Substitutions in a minibinder against a DUF4365 domain-containing protein

A tryptophan, sharing a helical stretch with a histidine, was the most distinctive residue of this site on a DUF4365 domain-containing protein from Actinomycetes. Nothing was tested at the bench, so all structures and binding effects here are computed predictions.

Target sequence: MTKSAGEHWVCSVLASAGWGAALTRDGLERTDILAVRADGTRRMIEVQVKAASPMPRPNWRCGTKTQLPSLSDREWFVFVALDPTPGQAPTSYVVPRDHVWAAAWMEHQAWLTEPGVPPGKRNTGFDQARVYAPTWEGYRDAWDLLEQPTSQCPVRLPQAWRAWVDDPRVGLPPGHPWGDGLPDWQAVEGP

Starting binder, with 65 residues and three helices: MLSEDKELIEKEVEEYFEFIKKNNNAEFKAEVEDELAHELAYKLGGTYDKKTLKKLIDEAKKERE

Modelled complex:
Amino acid sequence: MTKSAGEHWVCSVLASAGWGAALTRDGLERTDILAVRADGTRRMIEVQVKAASPMPRPNWRCGTKTQLPSLSDREWFVFVALDPTPGQAPTSYVVPRDHVWAAAWMEHQAWLTEPGVPPGKRNTGFDQARVYAPTWEGYRDAWDLLEQPTSQCPVRLPQAWRAWVDDPRVGLPPGHPWGDGLPDWQAVEGP
Amino acid sequence: MLSEDKELIEKEVEEYFEFIKKNNNAEFKAEVEDELAHELAYKLGGTYDKKTLKKLIDEAKKERE
């Protein structure tokens, strides 16, 4: 099961990185894993896991439930792209919840408004938004981000998207915290 | 169906089969096939429902078996 494989992988990595991690019971909407720092600080995080089955171009459904605002500075997503070979390590992307909200919205908005697309051709709603793996490249294996609150994380979305923040065609989702102050935009090239 | 839409469907189906052949991951075929249909429904702007796309994917799958 793709979801279970992703969740157990993330728990394994968190344990090796010094977190006590526990899977939540079914029915907790925003959180698959609760984790506490094992170093005595008692820092806690809440992690939602989204796993993708092996595909040529990994991508994740990031609809309106994924685009919900954070309720704290401890909410994270980990996107997992499973390897087609059982036993091979998946690829992981560690992303603050508010970064996911912005990315999912912006990718979909940019797609809807892409220059040259005929009127009426693209009618898919934000509830069906998808994010493709290249969008997350700067967050690949970014377990180090967990060492700070989500509100203090730099933006690691593609550099070209920085201009979209100010572009009337794209912009930010309504009410997004970045509207009150954009964090440093530190796109990271993949390996 | 518009010819450009049909071309996209055929291209994505072919890419999927090339991927499956290279990786021999039959365990994931049914889940991946459903996800492919959902993704194509998205990429085609909501013009075609998932049931229609599943039928087209199944037809293309049989042609390549």

Each step altered the baseline, meaning the best binder so far.

Step 1. Binder glutamate 27 went to arginine and glutamate 35 to glutamine. Glu27 had no regular partner, while Glu35 formed salt bridges with target Arg61 and Arg130. The variant was predicted to bind worse. Arg27 reached the target's Pro84 backbone and Pro86, and Gln35 met Met55 and hydrogen-bonded to Asn59. These gains perhaps failed to repay the lost salt bridges.

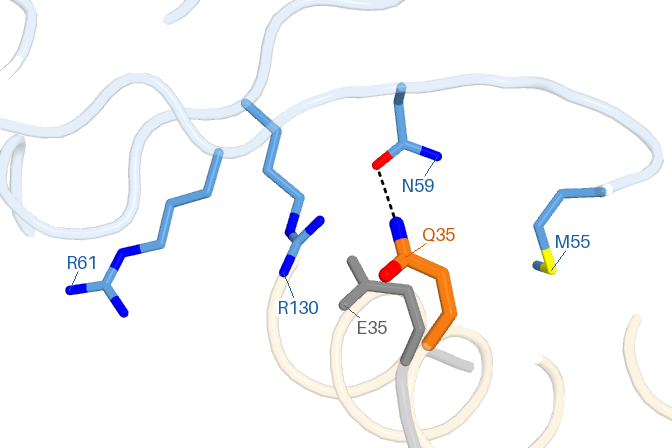
Glutamate 35 to glutamine near target Met55, Asn59, Arg61 and Arg130, with the old side chain gray, the new orange and the target blue. In every panel, a dashed line is a polar contact in that particular model; the text goes by what most predictions agree on, which may be fewer bonds.

Step 2. Lysine 11 went to arginine and threonine 47 to glutamine. Lys11 had no lasting contact, and Thr47 grazed target Lys121. With both in place, predicted binding was stronger, and this became the baseline. Arg11 found no partner, but Gln47 hydrogen-bonded to the backbone of target Gly120 and Lys121, so its longer polar side chain was the likelier contributor.

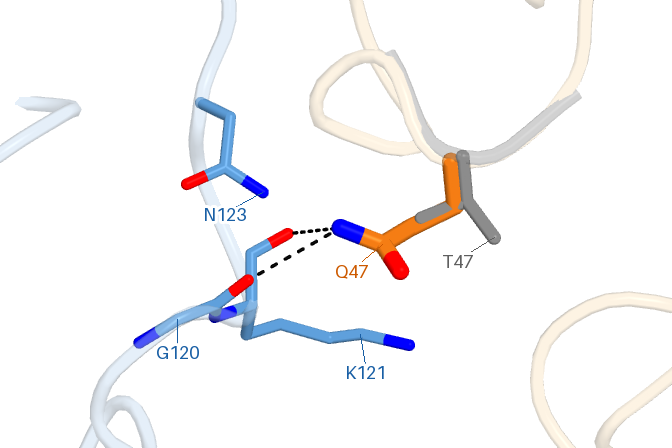
Threonine 47 to glutamine beside target Gly120, Lys121 and Asn123.

Step 3. Histidine 38 and tyrosine 42 both went to phenylalanine. His38 had touched target Arg61 and hydrogen-bonded to Arg130. Tyr42 had nestled among target Trp111, Thr124 and residues 128 to 130, hydrogen-bonding to His108. Honestly, the mutant looked like a big setback in the model. Both rings kept some packing, but neither could make those side-chain hydrogen bonds, which probably mattered.

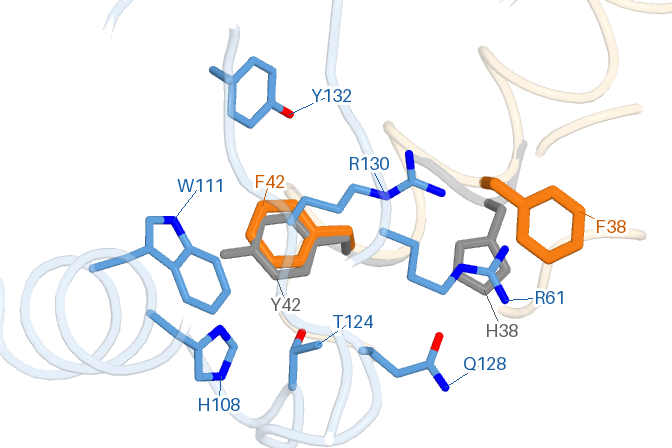
Tyrosine 42 and histidine 38 to phenylalanine among target Arg61, His108, Trp111 and Arg130.

Step 4. Glutamate 12 went to leucine, glutamate 15 to arginine and glutamate 31 to phenylalanine. The first two had paired with target Arg57, Glu15 also touched Pro56, and Glu31 hydrogen-bonded to Thr2. The variant was predicted to bind far worse and could not be placed reliably. Swapping two acids near Arg57 for a hydrocarbon and a positive charge was a plausible cause.

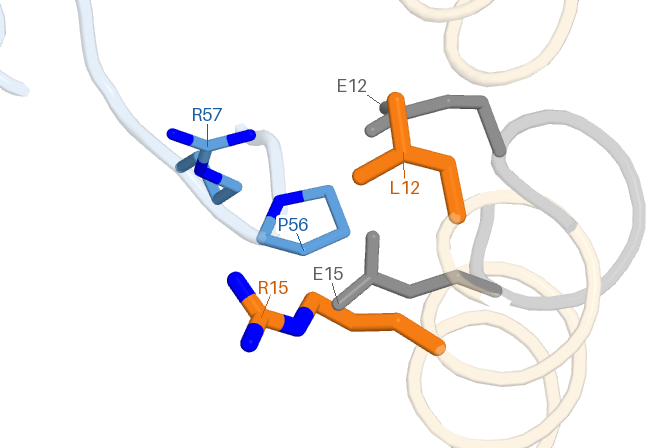
Glutamate 15 to arginine and glutamate 12 to leucine near target Pro56 and Arg57.

Step 5. Glutamate 12 went to phenylalanine and asparagine 25 to leucine. Glu12 had a salt bridge to target Arg57, and Asn25 had no regular partner. With these in place, modelled binding was stronger, and both were carried forward. Phe12 lay against Arg57, Leu25 met target Pro84, and binder Glu39 gained a salt bridge to Arg57, though Glu35 lost its own to Arg61. Aromatic rings suit arginine's flat end and leucine suits proline, so either could have helped.

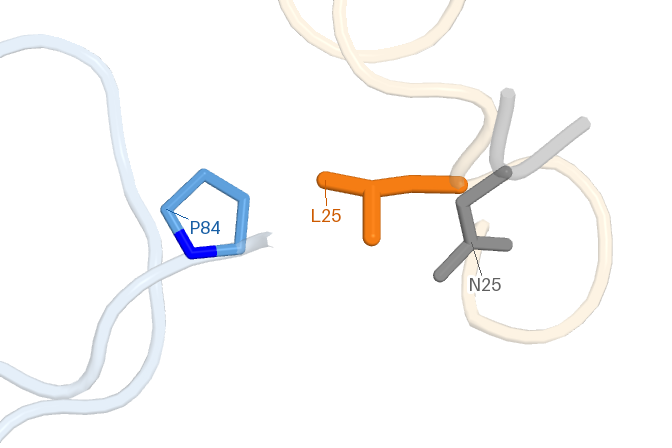
Asparagine 25 to leucine beside target Pro84.

Step 6. Glutamate 39 went to valine and glutamine 47 to tryptophan. Glu39 had engaged target Arg57 and hydrogen-bonded to Tyr132, while Gln47 held the Gly120 and Lys121 backbone. The mutant looked much poorer in the prediction. Val39 only brushed target Asn59 and Tyr132, and Trp47 lay against the loop without hydrogen bonds. Packing apparently could not replace the polar links.

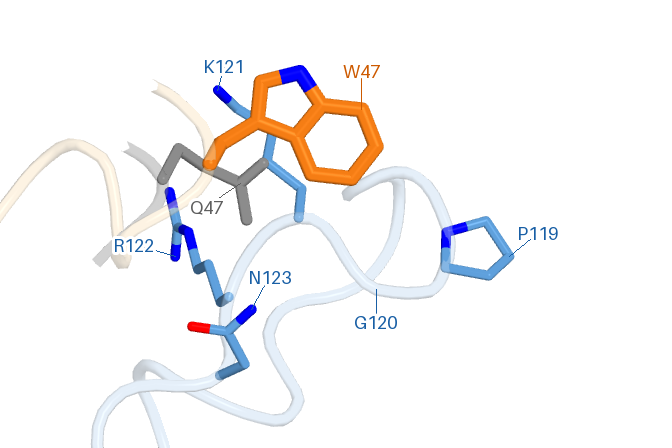
Glutamine 47 to tryptophan along target Pro119 to Asn123.

Step 7. Glutamate 15 went to serine, glutamate 35 to glutamine and glutamate 39 to arginine. Glu15 and Glu39 had both paired with target Arg57, and Glu35 rested against Met55. The variant was expected to bind far worse, with no dependable placement. Arg57 would have lost its acidic partners and faced a like charge, a likely explanation.

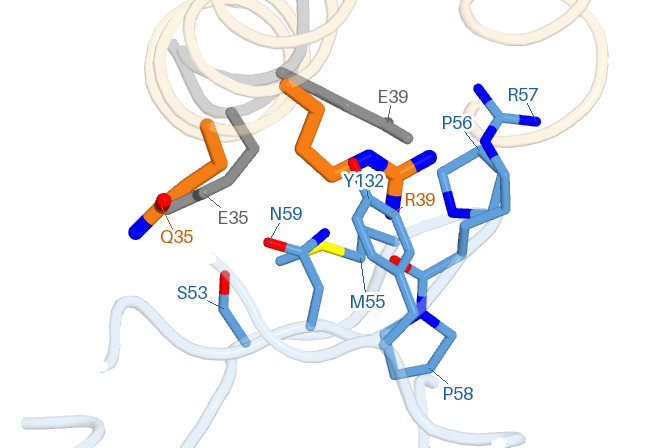
Glutamate 39 to arginine and glutamate 35 to glutamine, overlaid on the earlier pose near target Met55, Arg57 and Tyr132.

Step 8. Phenylalanine 12 went to isoleucine and glutamate 39 to phenylalanine. Both had contacted target Arg57, and Glu39 also bonded to Tyr132. With these in place, predicted binding was far weaker. Ile12 hardly reached Arg57. Phe39 touched Arg57 and Tyr132 but offered neither charge nor a hydrogen bond, suggesting that filling the space was not enough.

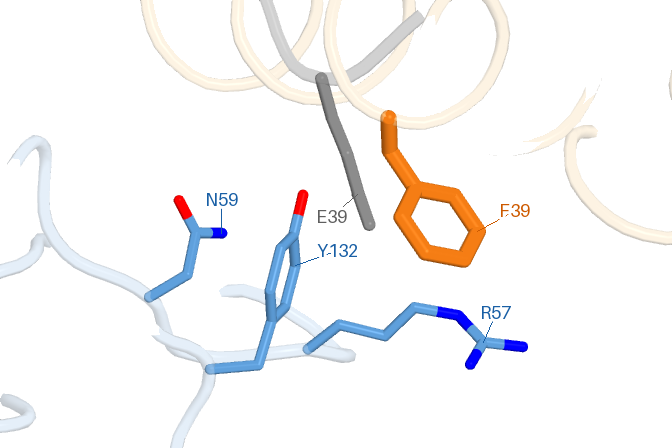
Glutamate 39 to phenylalanine among target Arg57, Asn59 and Tyr132.

Step 9. Phenylalanine 19 and glutamate 39 both went to isoleucine. Phe19 had covered target Pro54, Met55 and Pro56, while Glu39 linked Arg57 and Tyr132. Honestly, the mutant looked much worse in the model, which found no convincing docking. A smaller side chain may have covered the hydrophobic patch poorly, but losing Glu39 could have been enough.

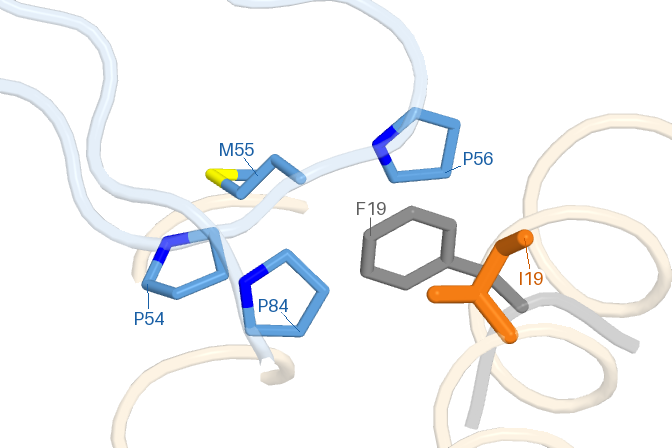
Phenylalanine 19 to isoleucine near target Pro54, Met55, Pro56 and Pro84.

Step 10. Glutamate 35 went to lysine and glutamate 39 to arginine. Glu35 had touched target Met55, and Glu39 held Arg57 and Tyr132. The variant was predicted to bind far worse, and its position was uncertain. Reversing both charges against an arginine-rich surface probably brought repulsion.

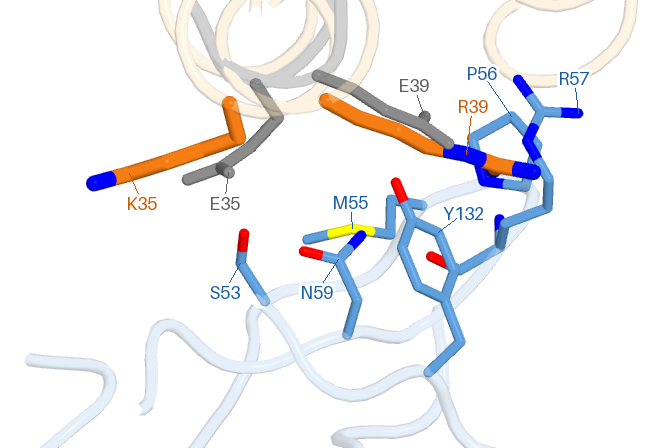
Glutamate 39 to arginine and glutamate 35 to lysine, overlaid on the earlier pose near target Met55, Arg57 and Tyr132.

Step 11. Leucine 25 went to tyrosine and glutamate 35 to serine. They had touched target Pro84 and Met55, respectively. With both in place, computed binding was about the same, and the baseline stayed. Tyr25 hydrogen-bonded to the Pro84 backbone, and Ser35 still met Met55. Position 35, already without salt bridges, seemed to tolerate a small neutral residue.

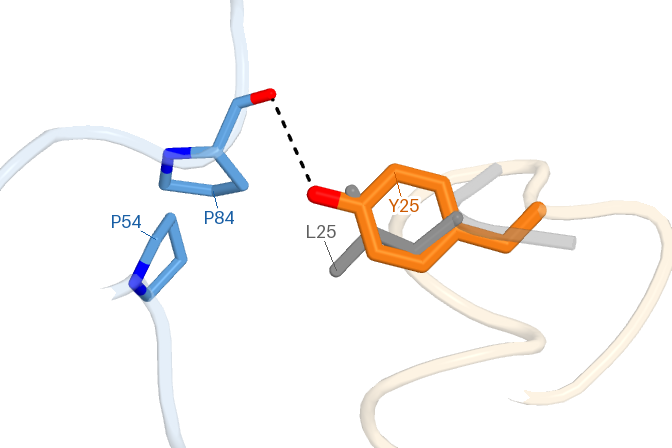
Leucine 25 to tyrosine near target Pro54 and Pro84.

Step 12. Leucine 2 went to methionine, asparagine 23 to aspartate and leucine 25 to valine. Leu2 had skimmed target Lys121, and the other two leaned on Pro84. The mutant looked like a move backward in the prediction. Met2 and Val25 kept similar contacts, but Asp23 lost Pro84, perhaps because a charge suited that nonpolar ring poorly.

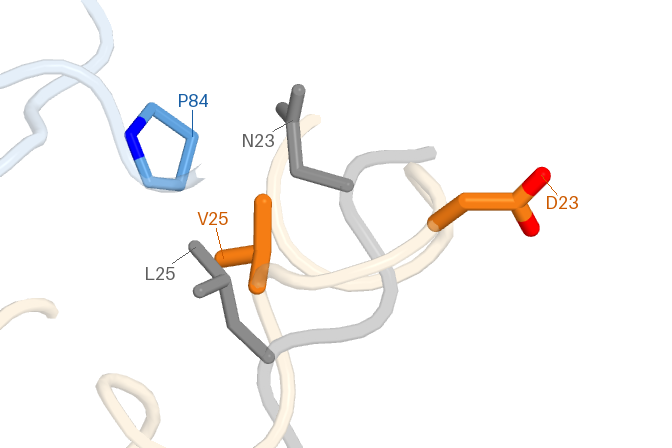
Leucine 25 to valine and asparagine 23 to aspartate beside target Pro84.

Step 13. Glutamate 15 went to glutamine and glycine 45 to histidine. Glu15 had paired with target Arg57, and Gly45 made a backbone-to-backbone hydrogen bond with Asn123. The variant was predicted to bind worse. Gln15 kept only a hydrogen bond to Arg57, while His45 bonded to Asn123 and touched Thr124. Losing either the charge or glycine's flexibility might have been responsible.

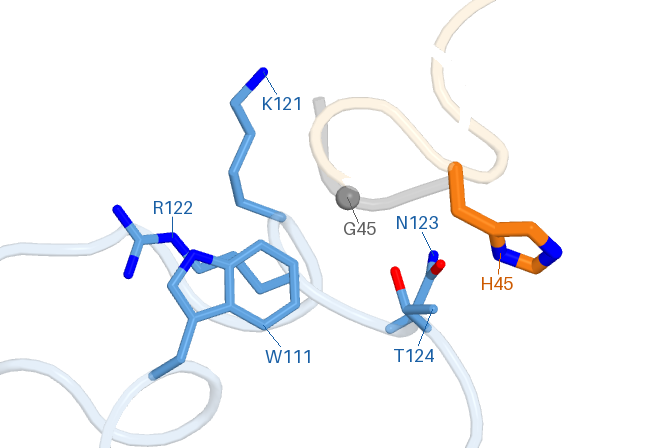
Glycine 45 to histidine near target Trp111, Asn123 and Thr124.

Step 14. Histidine 38 went to lysine, lysine 43 to arginine and glutamate 59 to lysine. His38 had by now only grazed target Arg130, Lys43 lay against Tyr132, and binder Glu59 had no regular partner. With all three in place, predicted binding was stronger, giving a new baseline. Lys38 still only grazed Arg130, Lys59 found no partner, and Arg43 sat near the like-charged target Arg57. These contacts did not explain the gain.

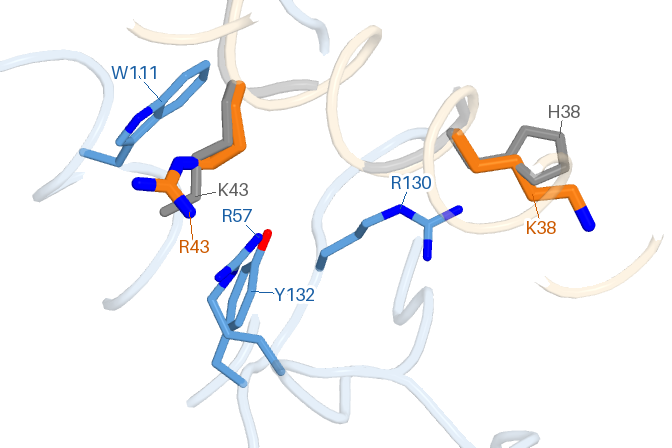
Lysine 43 to arginine and histidine 38 to lysine near target Arg57, Arg130 and Tyr132.

Step 15. Phenylalanine 12 went to aspartate and arginine 43 to tryptophan. Phe12 had rested against target Arg57, with Arg43 nearby. Honestly, the mutant looked far worse in the model, with no trustworthy binding arrangement. Losing the ring at 12 or crowding position 43 might have outweighed the more complementary charge.

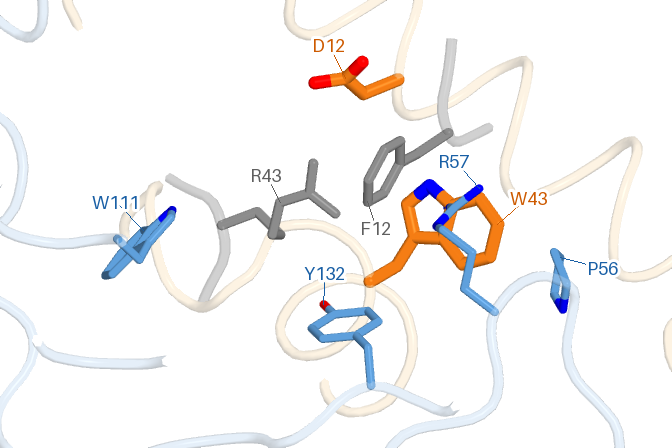
Arginine 43 to tryptophan and phenylalanine 12 to aspartate, overlaid on the earlier pose near target Arg57 and Tyr132.

The best design came from step 14 and carried Arg11, Phe12, Leu25, Lys38, Arg43, Gln47 and Lys59. It was predicted to bind far better than the start, with a confidently modelled interface.

Final sequence: MLSEDKELIERFVEEYFEFIKKNNLAEFKAEVEDELAKELAYRLGGQYDKKTLKKLIDKAKKERE

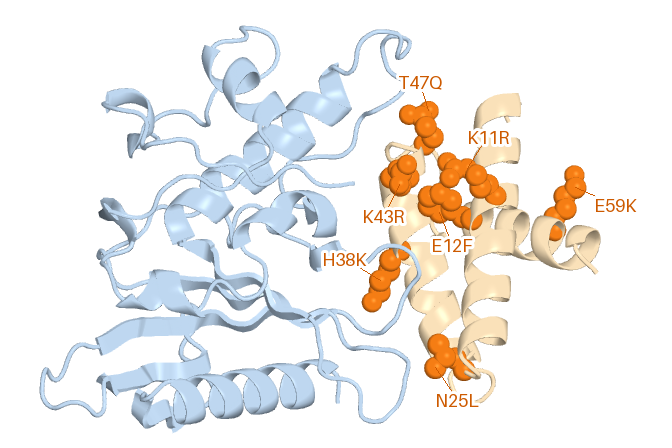
The final complex, with the target pale blue, the binder pale orange and side chains differing from the start as orange spheres.

No substitution was tested alone, so credit to single positions remained an inference. The predictions favored binder Glu15, Glu39 and an aromatic Phe12 around target Arg57, with Glu39 also bonding to Tyr132. They favored Tyr42 beside target Trp111, with its hydroxyl available for His108, and Phe19 and neutral Asn23 against the proline-rich patch. Along the target's Gly120 to Thr124 loop, they favored Gly45 and Gln47 making hydrogen bonds to the backbone.

The main thing to avoid was replacing Glu39, since every such variant had far weaker predicted binding. Removing the charge at 15 or trading hydrogen-bonding side chains for packing alone at 42 or 47 was also disfavored.